Side-chain replacements in an antibody Fv against a stress-response A/B barrel protein

The target, a stress-response A/B barrel domain-containing protein from Actinomycetes: MFRHVVMFTWTEAATEDQKTEVATRLRELPAVIGELRDYVVGADAGINEGNYDFAVVADFDSPEDYLVYRDHPTHRAVIAEFIAPIVASRAAVQYAF

The starting Fv: VH: QVQLQQSGPRLVRPSQTLSLTCAISGDSISKEGNIWSWIRQSPSRGLEWLGRTYYSTKWRNDYAVSVKSRITVNPDTSRNQFTLQLNSVTPEDTALYYCARTSTSIGLLVLAYWGQGTLVTVSS VL: QSALTQPASVSGSPGQSITISCTGTSSDTRYFQFMSWYQQHPDKAPKVLLYDVSKRPSGVSSRFSGSKSGNTASLTISGLQAEDQADYHCSSAIKNQGIVFGGGTKLTVL

A model of the two together, with the target as the first chain:
Amino acid sequence: MFRHVVMFTWTEAATEDQKTEVATRLRELPAVIGELRDYVVGADAGINEGNYDFAVVADFDSPEDYLVYRDHPTHRAVIAEFIAPIVASRAAVQYAF
Amino acid sequence: QVQLQQSGPRLVRPSQTLSLTCAISGDSISKEGNIWSWIRQSPSRGLEWLGRTYYSTKWRNDYAVSVKSRITVNPDTSRNQFTLQLNSVTPEDTALYYCARTSTSIGLLVLAYWGQGTLVTVSS
Amino acid sequence: QSALTQPASVSGSPGQSITISCTGTSSDTRYFQFMSWYQQHPDKAPKVLLYDVSKRPSGVSSRFSGSKSGNTASLTISGLQAEDQADYHCSSAIKNQGIVFGGGTKLTVL
């Protein structure tokens, strides 16, 4: 199994509607991209100060299946249209398990 | 304005290949983010999504399980069009065939642009 | 064998409200939040009426509204008009099956 973890912070100008739309479009992706074995996204719960604002955890059978997801036009469209306009920072890690 | 114009034969004999073309104007078939589908409609089964083609570092296809063994969807970038080929047709493949494009602004599964439709009859 | 079940027909009189249901046969309701509805007049291609259950594209009348409860999505048409006489299709996805449609509902305006 291969896991891709990414976190975002949003810009100060980002609206709640924009943040909700990101979650909605990302949650649609497993219906479109068959290589996504498990796909969980969510906003930070707000319990601890200093956390990132949003996380994505995506699981694949292999690194090759992750590359299909990475380069998928639907995934790239979500990034370009909904994430890029409101993202301030990004951090990611990937690992086999 | 994106427009999809369909062409192809309207009568096909059983066991032959059904072949339809969808010509695109107002956008490029190879533009990243564009996903091009074929759908058919019959009285007995309603609307059925058949498959799609899209460009992501190379051309890729997804096909409906019901037709996966018989279907090919091919892009033609030089003519800005894509084709449907459905092999070994039977009278059950008689349907109104549509090409369509997915929208990303109103949902990733939403078919926002449709061709005019082509009624294909499979008969002896 | 549609994964989305709609009534075959519904009818109403001008000025009334009607509701068309779309029920999933799968226990997995994750993709019901992405339900879309298409209106199809005779000899025309389907046209997007609603997406994400209840959102209207630009140019779609506010007489069309959508909701969901459990594994059932609903399209409601208020102030029924003669031009609303059409076929209505719900659509979403099932994992690894691509786009799926309901069987369609013929609306008759009496």

The site is largely helical. One target stretch, Glu21 to Leu36, presents charged side chains such as Arg25 and Glu28 beside nonpolar Pro30, Ala31 and Val32. Another, Leu67 to Phe82, includes His72, Pro73 and Arg76. Binder residues are marked VH or VL and numbered sequentially along each chain; unmarked residues belong to the target. Every structure and outcome here is predicted, and none rests on measurement. Each trial starts from the incumbent, the best design so far.

1. Q: Is VL Asp52→Thr, in CDR-L2, likely to make the binder stickier toward the target? A: No, it is predicted to be less sticky. VL Asp52 forms a salt bridge with Arg25, although it also lies near the like charges of Glu21 and Glu28. Neutral threonine removes attraction and repulsion together, so the result suggests that the bridge is worth more than the repulsion costs. The variant has no reliable pose to confirm this, and the starting design stays.

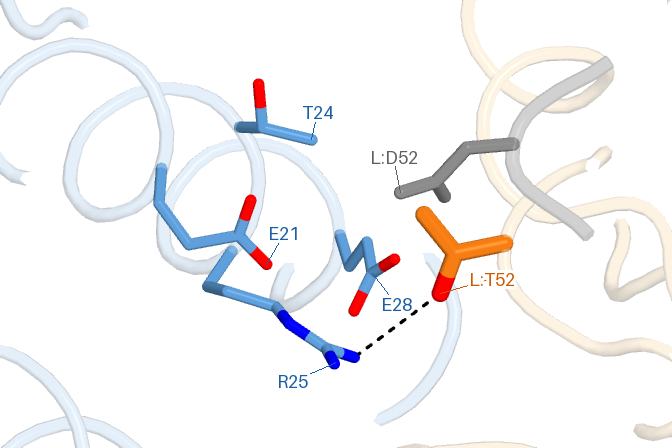
VL Asp52→Thr, with the old side chain in gray, the new one in orange, and target Glu21, Thr24, Arg25 and Glu28 in blue. Here and below, any dashes link polar atoms that lie close in one sampled model; the description keeps to bonds found in a majority of the models.

2. Q: How does binding shift, if at all, with VH Ile106→Glu in CDR-H3? A: Predicted binding shifts sharply downward. VH Ile106 only grazes Arg25, and the variant cannot be placed with confidence, so contacts do not explain a loss this large. A new acid may be unwelcome in a loop that binds near Glu28. Isoleucine is kept.

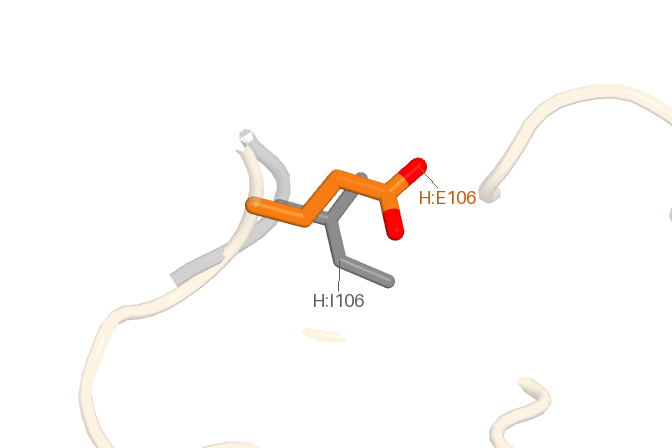
VH Ile106→Glu, with no target residue close enough to be drawn.

3. Q: Is VH Gly107→Asn, in CDR-H3, likely to strengthen binding? A: No, it is expected to weaken it greatly. VH Gly107 makes only glancing contact with Arg25 and Glu28, and no dependable pose emerges for asparagine. Its amide may need more room than the position offers, or the loop may accommodate it poorly. The incumbent stands.

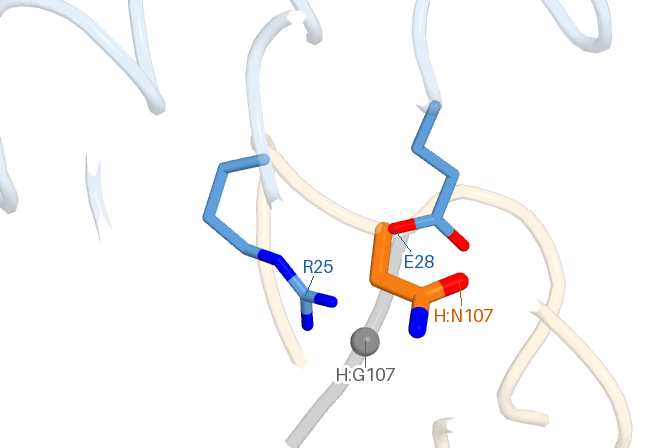
VH Gly107→Asn laid onto the earlier design's pose, beside target Arg25 and Glu28.

4. Q: Is VH Gly33→Trp + VL Lys95→Thr likely to make the binder stickier? A: No, the prediction is far less sticky. VH Gly33, in CDR-H1, just brushes Pro73, while VL Lys95, in CDR-L3, hydrogen-bonds to the backbone of Pro30 and Leu36. Threonine is probably too short to reach that backbone, and tryptophan adds considerable bulk. The variant's placement is uncertain and neither replacement can be blamed alone. Both are dropped.

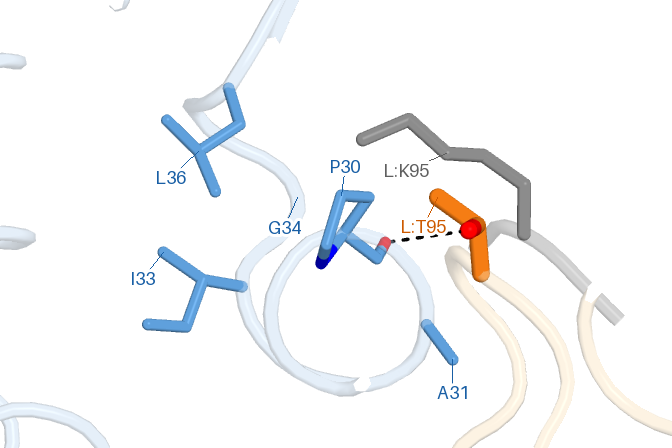
VL Lys95→Thr, with target Pro30, Ala31, Ile33, Gly34 and Leu36.

5. Q: Which way, if any, does binding move with VL Tyr31→His + VL Asp52→Tyr? A: Computed binding moves far downward. In the incumbent, VL Tyr31 of CDR-L1 rests against Ala31 and VL Asp52 pairs with Arg25; the variant yields no trustworthy pose. Losing the salt bridge plausibly contributes, as in trial 1, but the bulky new tyrosine or the smaller, more polar histidine could also hurt. Neither is kept.

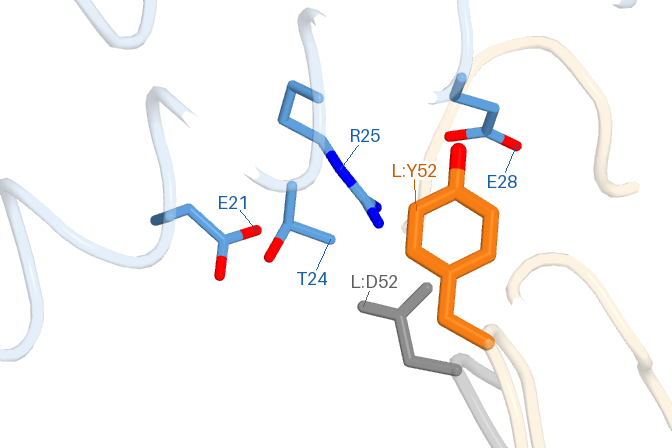
VL Asp52→Tyr laid onto the earlier design's pose, with target Glu21, Thr24, Arg25 and Glu28.

6. Q: Is VH Gly107→Asp likely to strengthen binding? A: No, modelled binding is much weaker. The glycine sits by both Arg25 and Glu28, so a carboxylate could meet attraction or repulsion, and the pose is too uncertain to say which. Neutral asparagine also fares badly here, which points to the shape the two side chains share rather than to charge alone. The incumbent is unchanged.

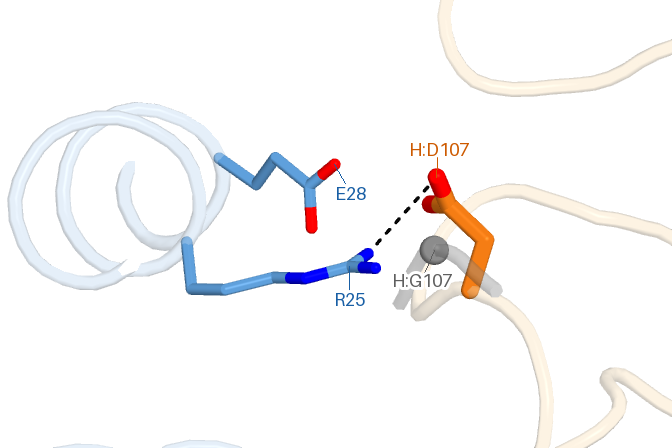
VH Gly107→Asp, with target Arg25 and Glu28.

7. Q: Is VH Ser56→Thr + VL Phe34→Leu likely to give a stickier binder? A: No, it is predicted to be less sticky. VH Ser56, in CDR-H2, hydrogen-bonds to the Asp71 backbone, and VL Phe34, in CDR-L1, lies across Thr24, Arg27 and Glu28. Threonine keeps the hydroxyl but adds a methyl group, while leucine gives up the flat ring that covers the helix. Either could be responsible, and no reliable pose separates them. The pair is set aside.

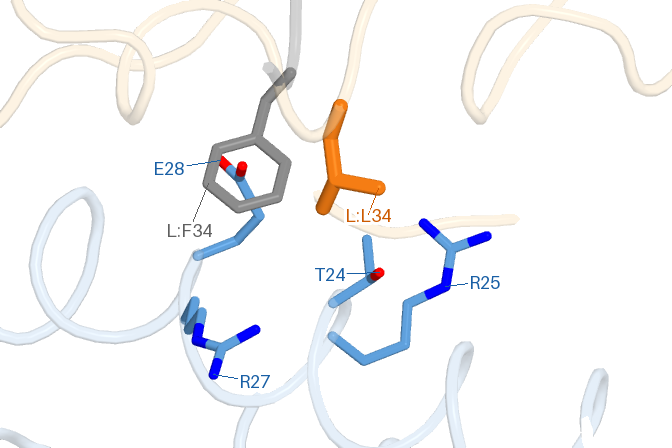
VL Phe34→Leu, with target Thr24, Arg25, Arg27 and Glu28.

8. Q: How does binding shift, if at all, with VH Ser56→Ile? A: It shifts steeply downward in the prediction. Isoleucine has no hydroxyl to offer the Asp71 backbone, and its branched hydrocarbon may crowd a spot suited to a small polar group. This remains an inference, since the variant finds no convincing placement. Serine stays.

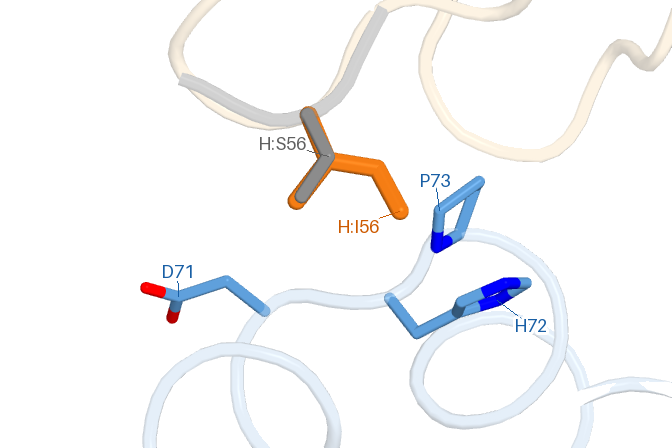
VH Ser56→Ile laid onto the earlier design's pose, with target Asp71, His72 and Pro73.

9. Q: Is VH Gly107→Ser likely to strengthen binding? A: Yes, stronger binding is predicted. Where glycine hardly meets the target, VH Ser107 hydrogen-bonds to Glu28. A compact hydroxyl donor suits a carboxylate and apparently fits where asparagine and aspartate do not. The gain comes even though VH Leu108 loses its packing against Glu28 and Leu29, and VH Leu109 its packing against Val32. This variant becomes the incumbent.

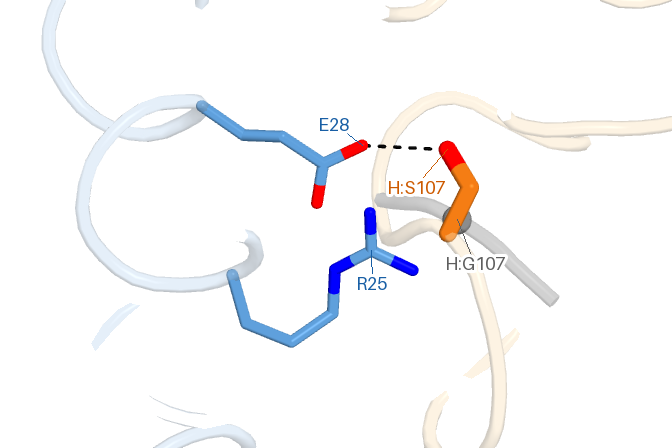
VH Gly107→Ser, with target Arg25 and Glu28.

10. Q: Is VH Leu108→Gly, in CDR-H3, likely to make the binder stickier? A: Yes, it is expected to be far stickier. The leucine's contacts with Thr74 and Val78 disappear, but the hydrogen bond from this position's backbone to Glu28 survives. Meanwhile VH Leu109 regains Val32, and VL Lys95 settles against Pro30. Removing bulk may let the loop and its neighbours seat better, outweighing the lost hydrophobic contact. Glycine is carried forward.

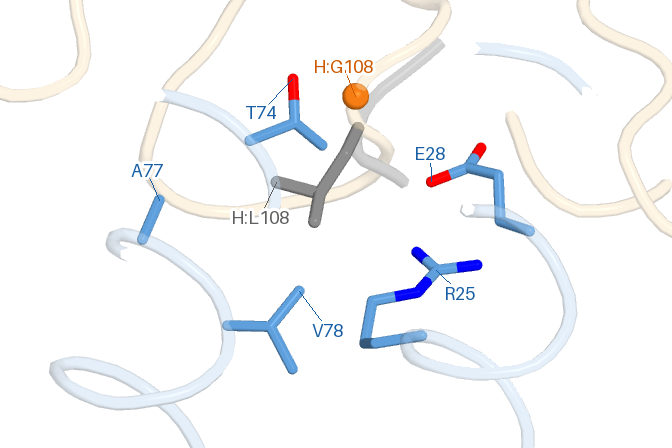
VH Leu108→Gly, with target Arg25, Glu28, Thr74, Ala77 and Val78.

11. Q: What shift in binding, if any, follows VH Tyr54→Leu in CDR-H2? A: A large downward shift is computed. VH Tyr54 lies against His72 and Pro73, whose rings are natural partners for an aromatic face. The variant has no well-defined pose, and leucine's hydrophobicity seems a poor substitute for that broad, flat surface. Tyrosine is retained.

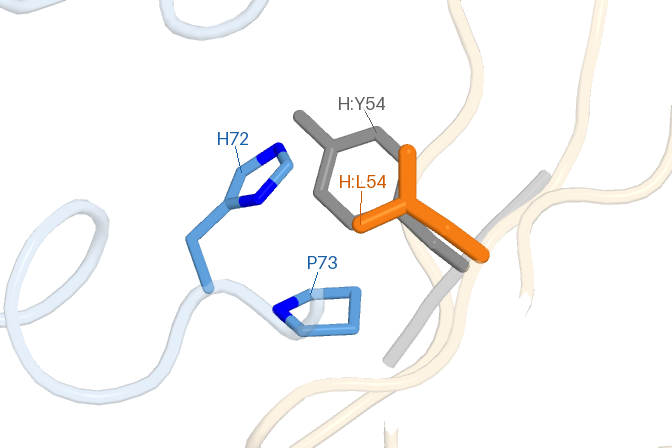
VH Tyr54→Leu, with target His72 and Pro73.

12. Q: Is VH Ser107→Tyr likely to strengthen binding? A: No, it is predicted to weaken it greatly. Tyrosine reaches Arg25, Val78 and Phe82, but gives up serine's hydrogen bond to Glu28. The VH Gly108 backbone bond and VH Leu109 packing at Glu28 also vanish, and VL Tyr31 comes off Ala31. The large ring appears to gain its own contacts by disturbing more valuable ones nearby. The incumbent keeps serine.

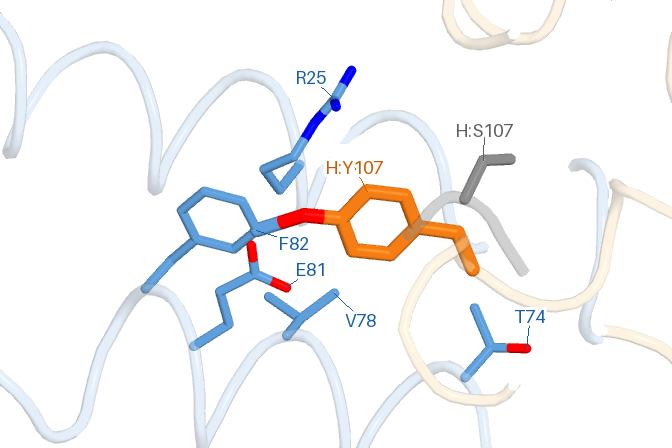
VH Ser107→Tyr, with the old binder laid onto the new pose, among target Arg25, Thr74, Val78, Glu81 and Phe82.

13. Q: Is VH Glu32→Thr + VH Gly33→Leu, in CDR-H1, likely to make the binder stickier? A: Yes, it is modelled as stickier. VH Glu32 packs against Arg76 and forms a salt bridge with it, whereas VH Thr32 hydrogen-bonds to Arg76 through its own backbone. VH Leu33 only skims Pro73, as glycine does, and also Arg76. Elsewhere, VH Thr104 gains packing against Ala77, VL Lys95 loses it against Pro30, and VL Lys55 ends up near the like charge of Arg25. These mixed changes do not clearly explain the gain, and neither replacement earns sole credit. Both enter the incumbent.

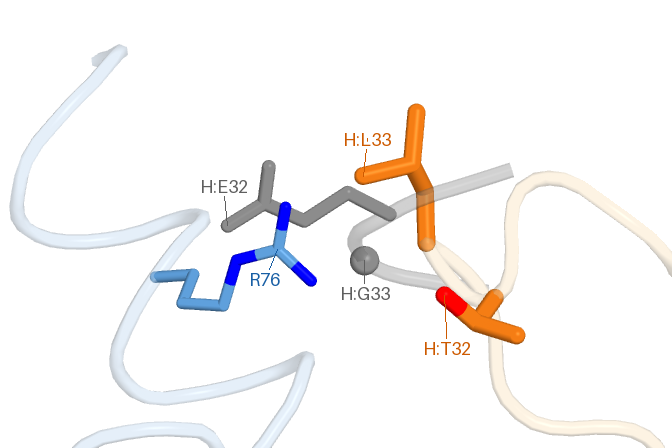
VH Glu32→Thr + VH Gly33→Leu, with the old binder laid onto the new pose, beside target Arg76.

14. Q: How does binding shift, if at all, with VH Ser56→Arg? A: Predicted binding falls a long way. In this incumbent, VH Ser56 nestles against Val68 and hydrogen-bonds to the backbone of Val68 and His72. Arginine can donate hydrogen bonds but is probably too long for so close an approach, and its pose is unresolved. Together with isoleucine, it suggests that size matters here. Serine remains.

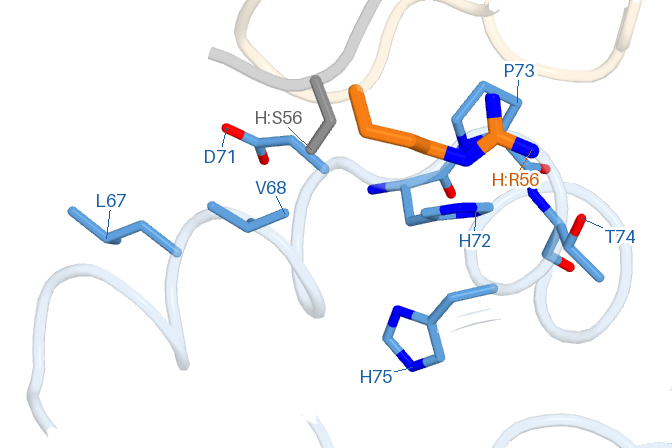
VH Ser56→Arg laid onto the earlier design's pose, with target residues including Val68, Asp71, His72 and Pro73.

15. Q: Is VH Gly108→Lys likely to strengthen binding? A: No, weaker binding is expected. VH Lys108 preserves the backbone hydrogen bond to Glu28 and adds packing against Glu28, Thr74 and Ala77, so lost contacts do not explain the result. Leucine also touches more of the target than glycine yet fares worse, suggesting that this position benefits from minimal bulk or backbone freedom. Glycine stays.

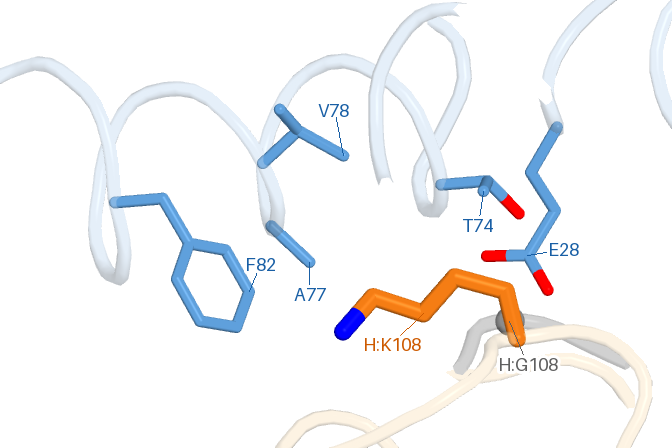
VH Gly108→Lys, with target Glu28, Thr74, Ala77, Val78 and Phe82.

The best design overall is the incumbent from trial 13, carrying VH Glu32→Thr + VH Gly33→Leu + VH Gly107→Ser + VH Leu108→Gly. It is predicted to bind far better than the start, and its interface is modelled with confidence.

Its sequence: VH: QVQLQQSGPRLVRPSQTLSLTCAISGDSISKTLNIWSWIRQSPSRGLEWLGRTYYSTKWRNDYAVSVKSRITVNPDTSRNQFTLQLNSVTPEDTALYYCARTSTSISGLVLAYWGQGTLVTVSS VL: QSALTQPASVSGSPGQSITISCTGTSSDTRYFQFMSWYQQHPDKAPKVLLYDVSKRPSGVSSRFSGSKSGNTASLTISGLQAEDQADYHCSSAIKNQGIVFGGGTKLTVL

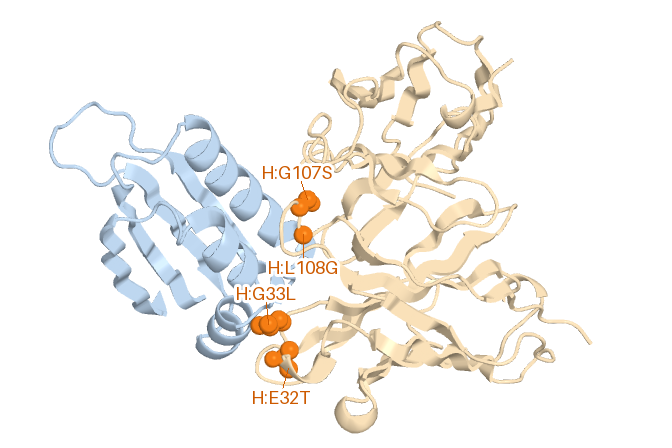
The whole final complex, with the target in pale blue, the binder in pale orange and the side chains that differ from the start as orange spheres.

The predictions favor a compact CDR-H3 around target Glu28: a small hydroxyl at VH Ser107, a bare backbone at VH Gly108, and VH Leu109 lying against Glu28 and Val32. On the other stretch of the site, they favor aromatic VH Tyr54 over His72 and Pro73, and small, polar VH Ser56 against the target backbone. VH Thr32 and VH Leu33, near Arg76, are supported only as a pair.

In the light chain, the predictions favor acidic VL Asp52 opposite Arg25. The rings of VL Tyr31 and VL Phe34 and the long donor VL Lys95 also look worth keeping, though each is tested only alongside another replacement. The choices to avoid are side chains larger than serine at VH 56 or VH 107, bulk at VH 108, glutamate at VH 106, and new packing that costs the hydrogen bonds to Glu28.